The target is 8-oxo-dGTP diphosphatase, an enzyme that breaks down an oxidized nucleotide before it can enter DNA. The site combines strands bearing hydrophobic and charged side chains with neighbouring loops and helices, and our binder is a 122-residue nanobody.

Target sequence: MVLVVAAALYDQQGRVLLAQRPEGKSMAGLWEFPGGKVEAGETPEQALVRELEEELGIRVDENSLKPITFASFGYPDFHLLMPLFGCECWEGDLHPREGQSFAWVSPQDLHTYPAPAADIPLFDVLSGKTSDSE

Starting nanobody: EVQLVESGGGVVQPGGSLRLSCAASGFTLSEYDTYWYRQAAGIERELIASIDPRGYRWYVDSVKGRFTISRDNSENTMYLQMNSLRAEDTGLYYCAAGIPVLANSGLDKEYWGQGTLVTVSS

Backbone model:
Amino acid sequence: MVLVVAAALYDQQGRVLLAQRPEGKSMAGLWEFPGGKVEAGETPEQALVRELEEELGIRVDENSLKPITFASFGYPDFHLLMPLFGCECWEGDLHPREGQSFAWVSPQDLHTYPAPAADIPLFDVLSGKTSDSE
Amino acid sequence: EVQLVESGGGVVQPGGSLRLSCAASGFTLSEYDTYWYRQAAGIERELIASIDPRGYRWYVDSVKGRFTISRDNSENTMYLQMNSLRAEDTGLYYCAAGIPVLANSGLDKEYWGQGTLVTVSS
């Protein structure tokens, strides 16, 4: 079991932030929620606060994070559990610190972005749409 | 030994069709997210289509309606059916398979083919 946390960062218009993997990174061109692996000794919220600062340069109060849903997805060598937390406020200027591109995406448009398989169920919940599987 | 091997590229006239194949060995392709990328001369590689283990498909707008990604699990092979080909579809086509969890997770795994050339010319 591998625990990875992700954030739905909302702007004032209700759009969520997706980050695109840059050229030179694994599977470049995919869009995903910011986040990362929960490390030893961290709570999920602590891990997410750390990852948001590392990736985006923002500071978030862990008590302001609101659970939305989770993805549960099996891979050949491990099972992924990925909680998605909502985040509506932060301090600092949100900016890419790892070469990624950003898009502020209305939830109804999430499925137009190419994303890892584990993110698609999260898109389903946020958009209220069922993914086009099969 | 893990391999992805593309085939089916060639020269075709505008409006024509090609079917690309991506045969996997050393792993089970249907357990991975799978992709087609293409690269025209002097341009960055572009993700154009994907299919995941559940059969969820995505296409970039420029190929939607003309290209179809599919997978034959019994043959451990992914396909890209390309119809109504245009000059701008010319390029080197790569297949890829991976486990893209999050870019910074350290859990990513990826395999790439060497590419197959598609030339659309009159």

Every structure and binding outcome here is computed rather than measured. Numbering runs sequentially along each chain, without an antibody scheme. Each mutant is made from, and compared with, the best design so far, which we call the baseline.

Is the CDR1 mutant Asp33Gly predicted to bind more strongly than the baseline, or more weakly?

Result: Neither; predicted binding is about the same, and the baseline stays. Asp33 touches target Ala117 and hydrogen-bonds to its backbone. Glycine makes no lasting contact, so those interactions appear dispensable.

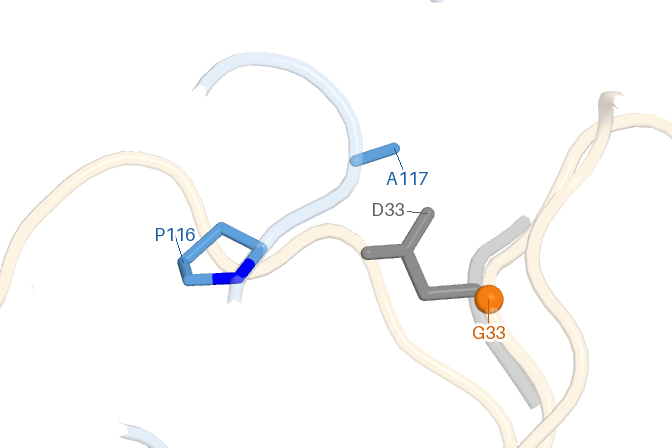
Asp33Gly beside target Pro116 and Ala117, with the old side chain gray, the new one orange and target residues blue. In every panel, a dashed line is a polar contact in that particular model; a bond that most other predictions lack is treated as absent in the text.

Suppose we keep only mutants expected to improve binding. Does Arg54Ile + Gly98Ser qualify?

Result: It doesn't; predicted binding falls sharply. In the baseline, Arg54 of CDR2 rests against target Phe73, and Gly98 of CDR3 grazes target Met27. The mutant cannot be placed reliably on the target, so no new contacts show which substitution is responsible.

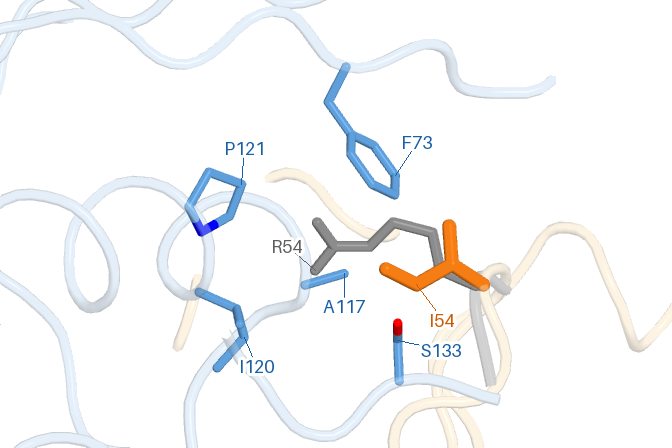
Arg54Ile, overlaid on the baseline pose, near target Phe73, Ala117 and Ile120.

Is modelled binding better after Ala103Leu in CDR3, or not?

Result: Better, yes, in the prediction, and this becomes the baseline. Leucine keeps alanine's contact with target Arg21 and its backbone hydrogen bond to target Glu32, while also reaching target Lys25. Arginine and lysine have long hydrocarbon stems, which probably suit the larger nonpolar side chain. The gain comes although binder Leu102 and Asp108 lose packing against target Glu32 and Ser26, respectively.

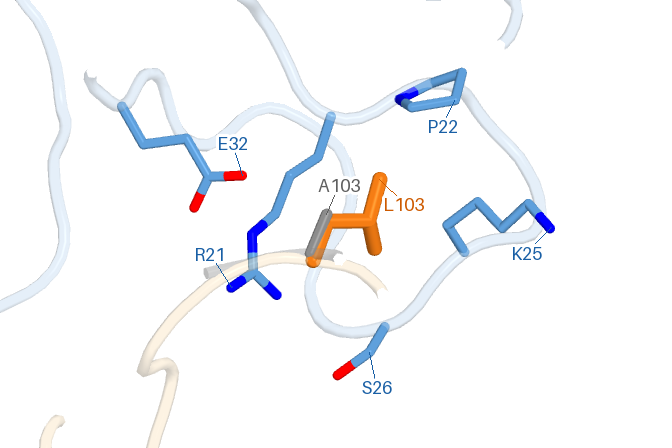
Ala103Leu among target Arg21, Lys25 and Glu32.

What does Ile99Leu + Leu103Ser, both in CDR3, do to the predicted strength of the complex?

Result: It greatly weakens the modelled complex. Leu99 keeps target Tyr75 and Pro76 but loses Phe78, while Ser103 adds a hydrogen bond to target Glu32 but loses Lys25. Lost nonpolar packing may outweigh the new polar contact, though we cannot separate the two substitutions.

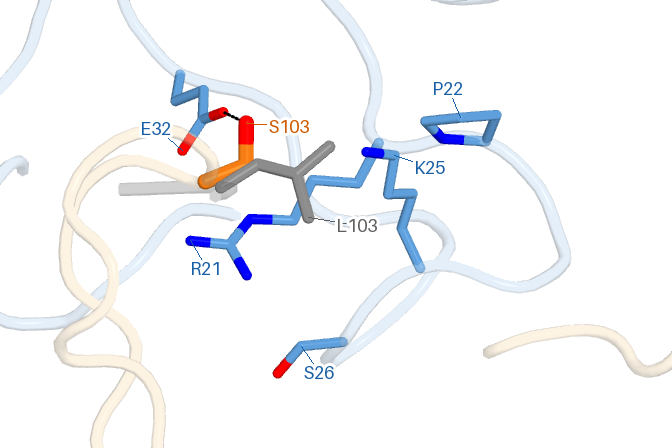
Leu103Ser among target Arg21, Lys25 and Glu32.

Which better describes Tyr56Asp + Gly98Arg + Glu110Leu: a stronger predicted binder, or a weaker one?

Result: A far weaker one, as computed, with no dependable binding arrangement. The baseline's Tyr56, in CDR2, lies against target His111, Ile120 and Ser131. In CDR3, Glu110 meets target Ser26 and hydrogen-bonds to the backbone of Met27, the residue that binder Gly98 brushes. Lost contacts or crowding by arginine could each contribute.

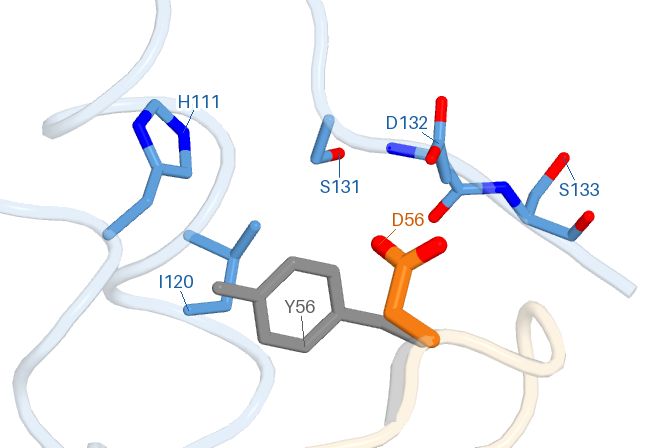
Tyr56Asp, overlaid on the baseline pose, near target His111, Ile120 and Ser131.

If only predicted gains earn a place, does Trp58Tyr + Lys109Tyr get one?

Result: It doesn't; expected binding drops steeply. In CDR2, Tyr58 still covers target Tyr113 and Pro114 but lacks tryptophan's hydrogen bond to the Thr112 backbone. In CDR3, Tyr109 gives up the salt bridge to target Asp77 and finds no stable partner. At least one of these polar links probably matters.

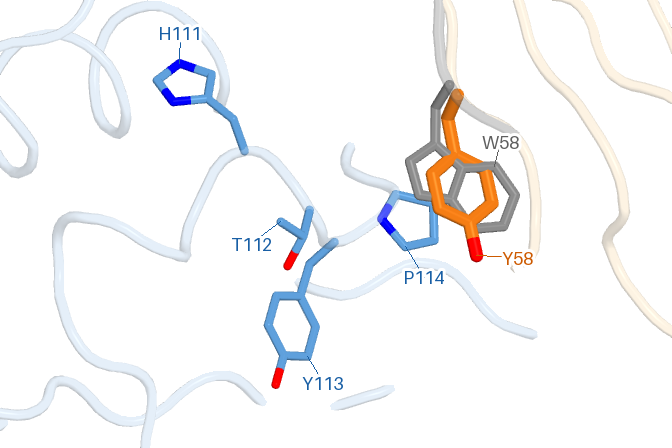
Trp58Tyr beside target Thr112, Tyr113 and Pro114.

Does predicted binding improve with Trp58Leu + Leu102Gln + Leu103Tyr?

Result: No, the prediction is much worse. Leu58 also lacks the bond to target Thr112. Gln102 brings a polar amide beside target Val4, losing Gly36 while bonding to the Phe33 backbone. Tyr103 gains target Pro22 and Glu98 but loses the backbone bond to Glu32. The cost cannot be assigned to any one change.

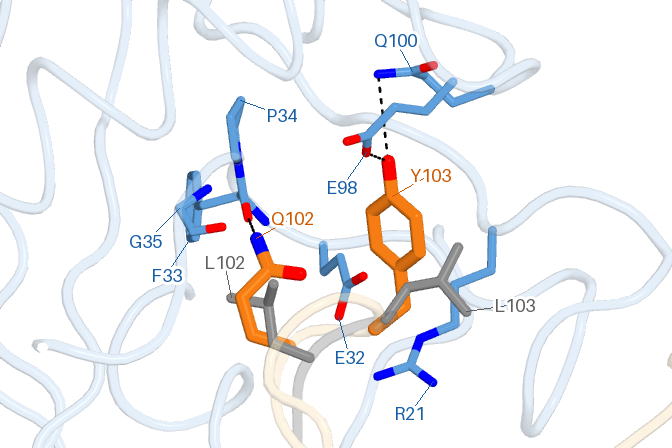
Leu102Gln + Leu103Tyr near target Arg21, Glu32, Phe33 and Glu98.

What does Leu103Tyr alone do to the modelled complex?

Result: It weakens predicted binding. Tyrosine retains target Arg21 and Lys25 and adds Pro22 and Glu98, yet the backbone hydrogen bond to Glu32 disappears again. Leucine may be long enough to reach Lys25, unlike alanine or serine, without displacing the backbone as a bulky ring might.

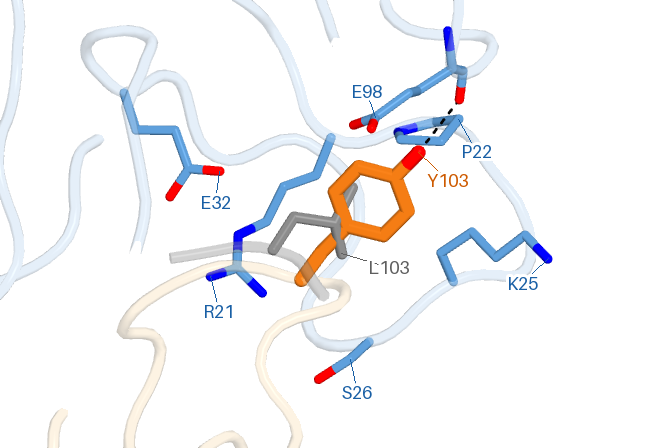
Leu103Tyr among target Arg21, Pro22, Lys25, Glu32 and Glu98.

Should we expect a stronger or a weaker binder from Arg54Asp?

Result: A much weaker one is predicted, and its placement is uncertain. In this baseline, Arg54 only skims target Ile120, Pro121, Ser133 and Glu134, so direct contacts hardly explain the loss. Perhaps its positive charge suits the target's acidic tail, which would also fit the earlier mutant containing Arg54Ile.

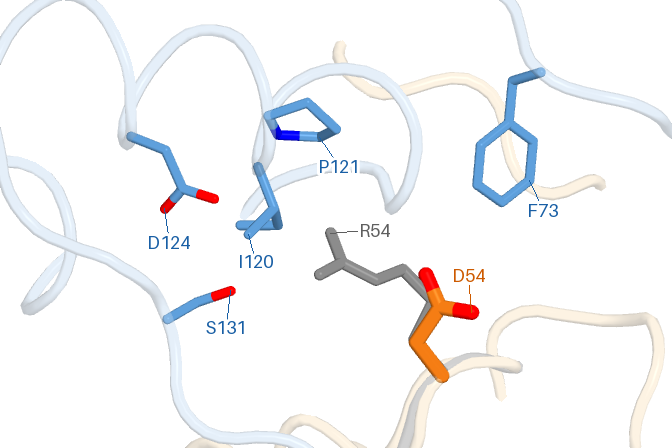
Arg54Asp, overlaid on the baseline pose, near target Ile120, Pro121 and Asp124.

With a budget only for predicted improvements, do we take Asp33Thr + Asp108Ser + Glu110Asp?

Result: We don't; computed binding falls a long way. Thr33 loses the bond to target Ala117, while Asp110 keeps its contacts and adds a hydrogen bond to target Ser26. Ser108, in CDR3, scarcely reaches target Arg21 and Ser26, where aspartate makes a salt bridge and a hydrogen bond. Since glycine is tolerated at binder position 33, position 108 is a plausible but unproven cause.

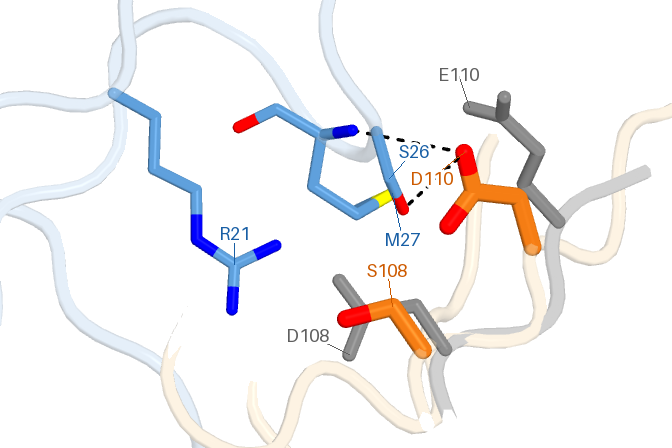
Asp108Ser + Glu110Asp beside target Arg21, Ser26 and Met27.

Is computed binding better after Asp108Asn, or not?

Result: Not better; predicted binding is essentially unchanged, and we keep Asp108. Asparagine replaces the salt bridge to target Arg21 with a hydrogen bond and lets go of Ser26 and Met27. A polar group that reaches Arg21 may therefore suffice, even without a charge.

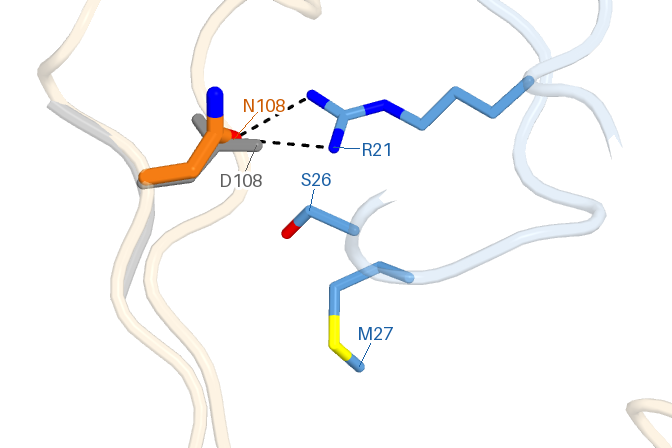
Asp108Asn beside target Arg21, Ser26 and Met27.

What does Asp33Gly do to the complex now that the binder carries Leu103?

Result: Nothing notable to its predicted strength, so the baseline stands. The packing and hydrogen bond with target Ala117 vanish as before, again at no apparent cost.

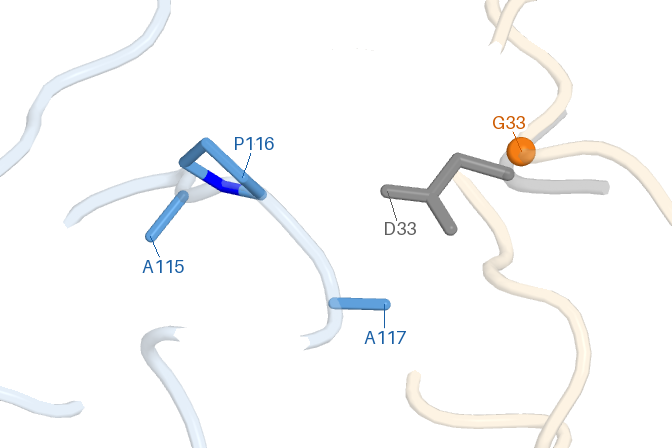
Asp33Gly beside target Ala115, Pro116 and Ala117.

Is Tyr35Leu + Pro100Ala a stronger or a weaker binder in the model?

Result: A stronger predicted binder, and both substitutions enter the baseline. Leu35 in CDR1 and Ala100 in CDR3 each keep target Met27 and lose Leu30. Ala100 also retains target Pro116 and gains Arg21, and several contacts shift elsewhere. Removing proline's ring may let CDR3 settle differently, but neither substitution is tested alone.

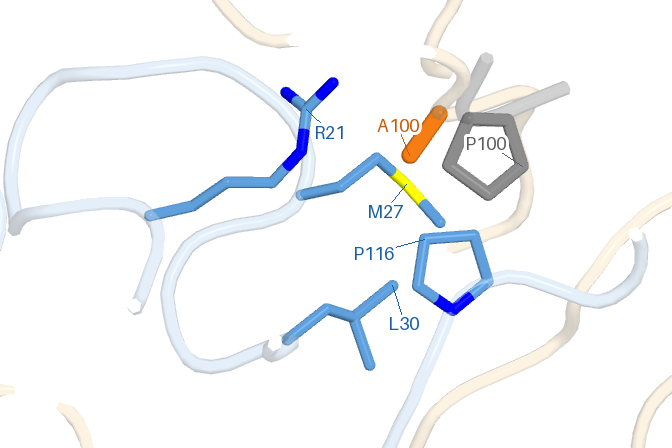
Pro100Ala among target Arg21, Met27, Leu30 and Pro116.

Does Asp33Glu + Leu35Tyr + Gly98Ala meet our requirement of improved predicted binding?

Result: It does; predicted binding rises, and all three are carried forward. Glu33 preserves the hydrogen bond to target Ala117, the restored Tyr35 regains target Leu30, and Ala98 sets a methyl group against target Met27. Binder Tyr37 and Glu110 also gain packing there. Fuller enclosure of this hydrophobic methionine is a reasonable explanation, though the credit belongs to the combination.

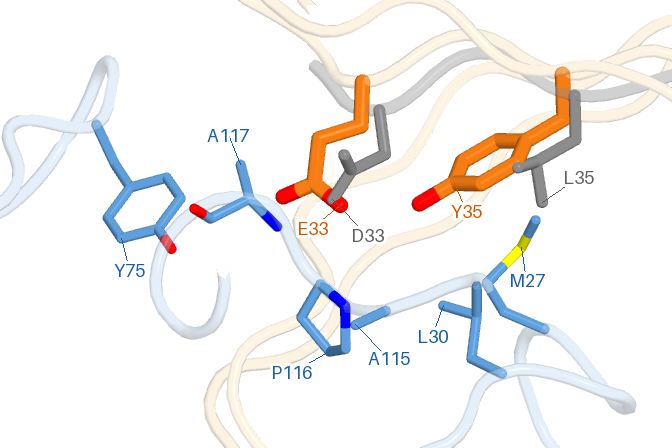
Asp33Glu + Leu35Tyr near target Met27, Leu30, Pro116 and Ala117.

Is binding expected to be better after Tyr56Leu + Glu110Val?

Result: No, it is predicted to be worse, and the baseline stays. Leu56 holds target Ile120 and Ser131 but loses His111, while Val110 holds target Met27 but loses Ser26. These shorter, nonpolar side chains seem to cover the partly polar surfaces less well, although their separate effects are unknown.

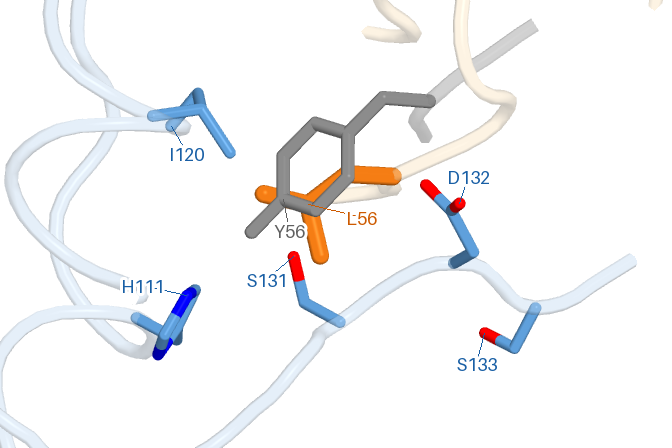
Tyr56Leu beside target His111, Ile120 and Ser131.

The best design overall is thus the starting nanobody with Asp33Glu + Gly98Ala + Pro100Ala + Ala103Leu. It is predicted to bind far better than the start, with a confidently modelled interface.

Final nanobody: EVQLVESGGGVVQPGGSLRLSCAASGFTLSEYETYWYRQAAGIERELIASIDPRGYRWYVDSVKGRFTISRDNSENTMYLQMNSLRAEDTGLYYCAAAIAVLLNSGLDKEYWGQGTLVTVSS

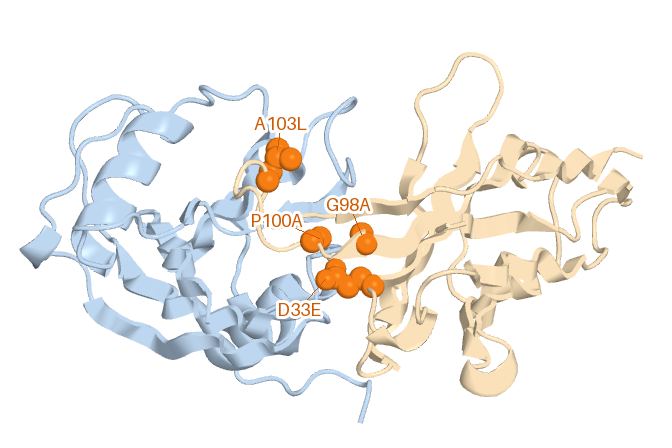
The final complex, with the target pale blue, the binder pale orange and side chains that differ from the start as orange spheres.

So what does this target want from a binder? The predictions favor a largely nonpolar stretch of CDR3, with Ile99 and Val101 against target Tyr75 and Phe78, Leu102 over target Gly35 and Gly36, and Leu103 along target Arg21 and Lys25, its backbone bonded to Glu32. In the combinations tried, they favor alanine at binder positions 98 and 100, with Tyr35 and Tyr37 helping to surround target Met27.

Around that core, they favor keeping binder Arg54, aromatic Tyr56 and Trp58, a positive Lys109 facing target Asp77, a polar Glu110 beside target Ser26, and aspartate or asparagine at 108 to engage target Arg21. Binder position 33 can do without a side chain. The clearest things to avoid are aspartate at 54 and tyrosine at 103. Serine or arginine at 98, glutamine at 102, and serine at 103 or 108 are also suspect, though the predictions disfavor them only in company with other substitutions.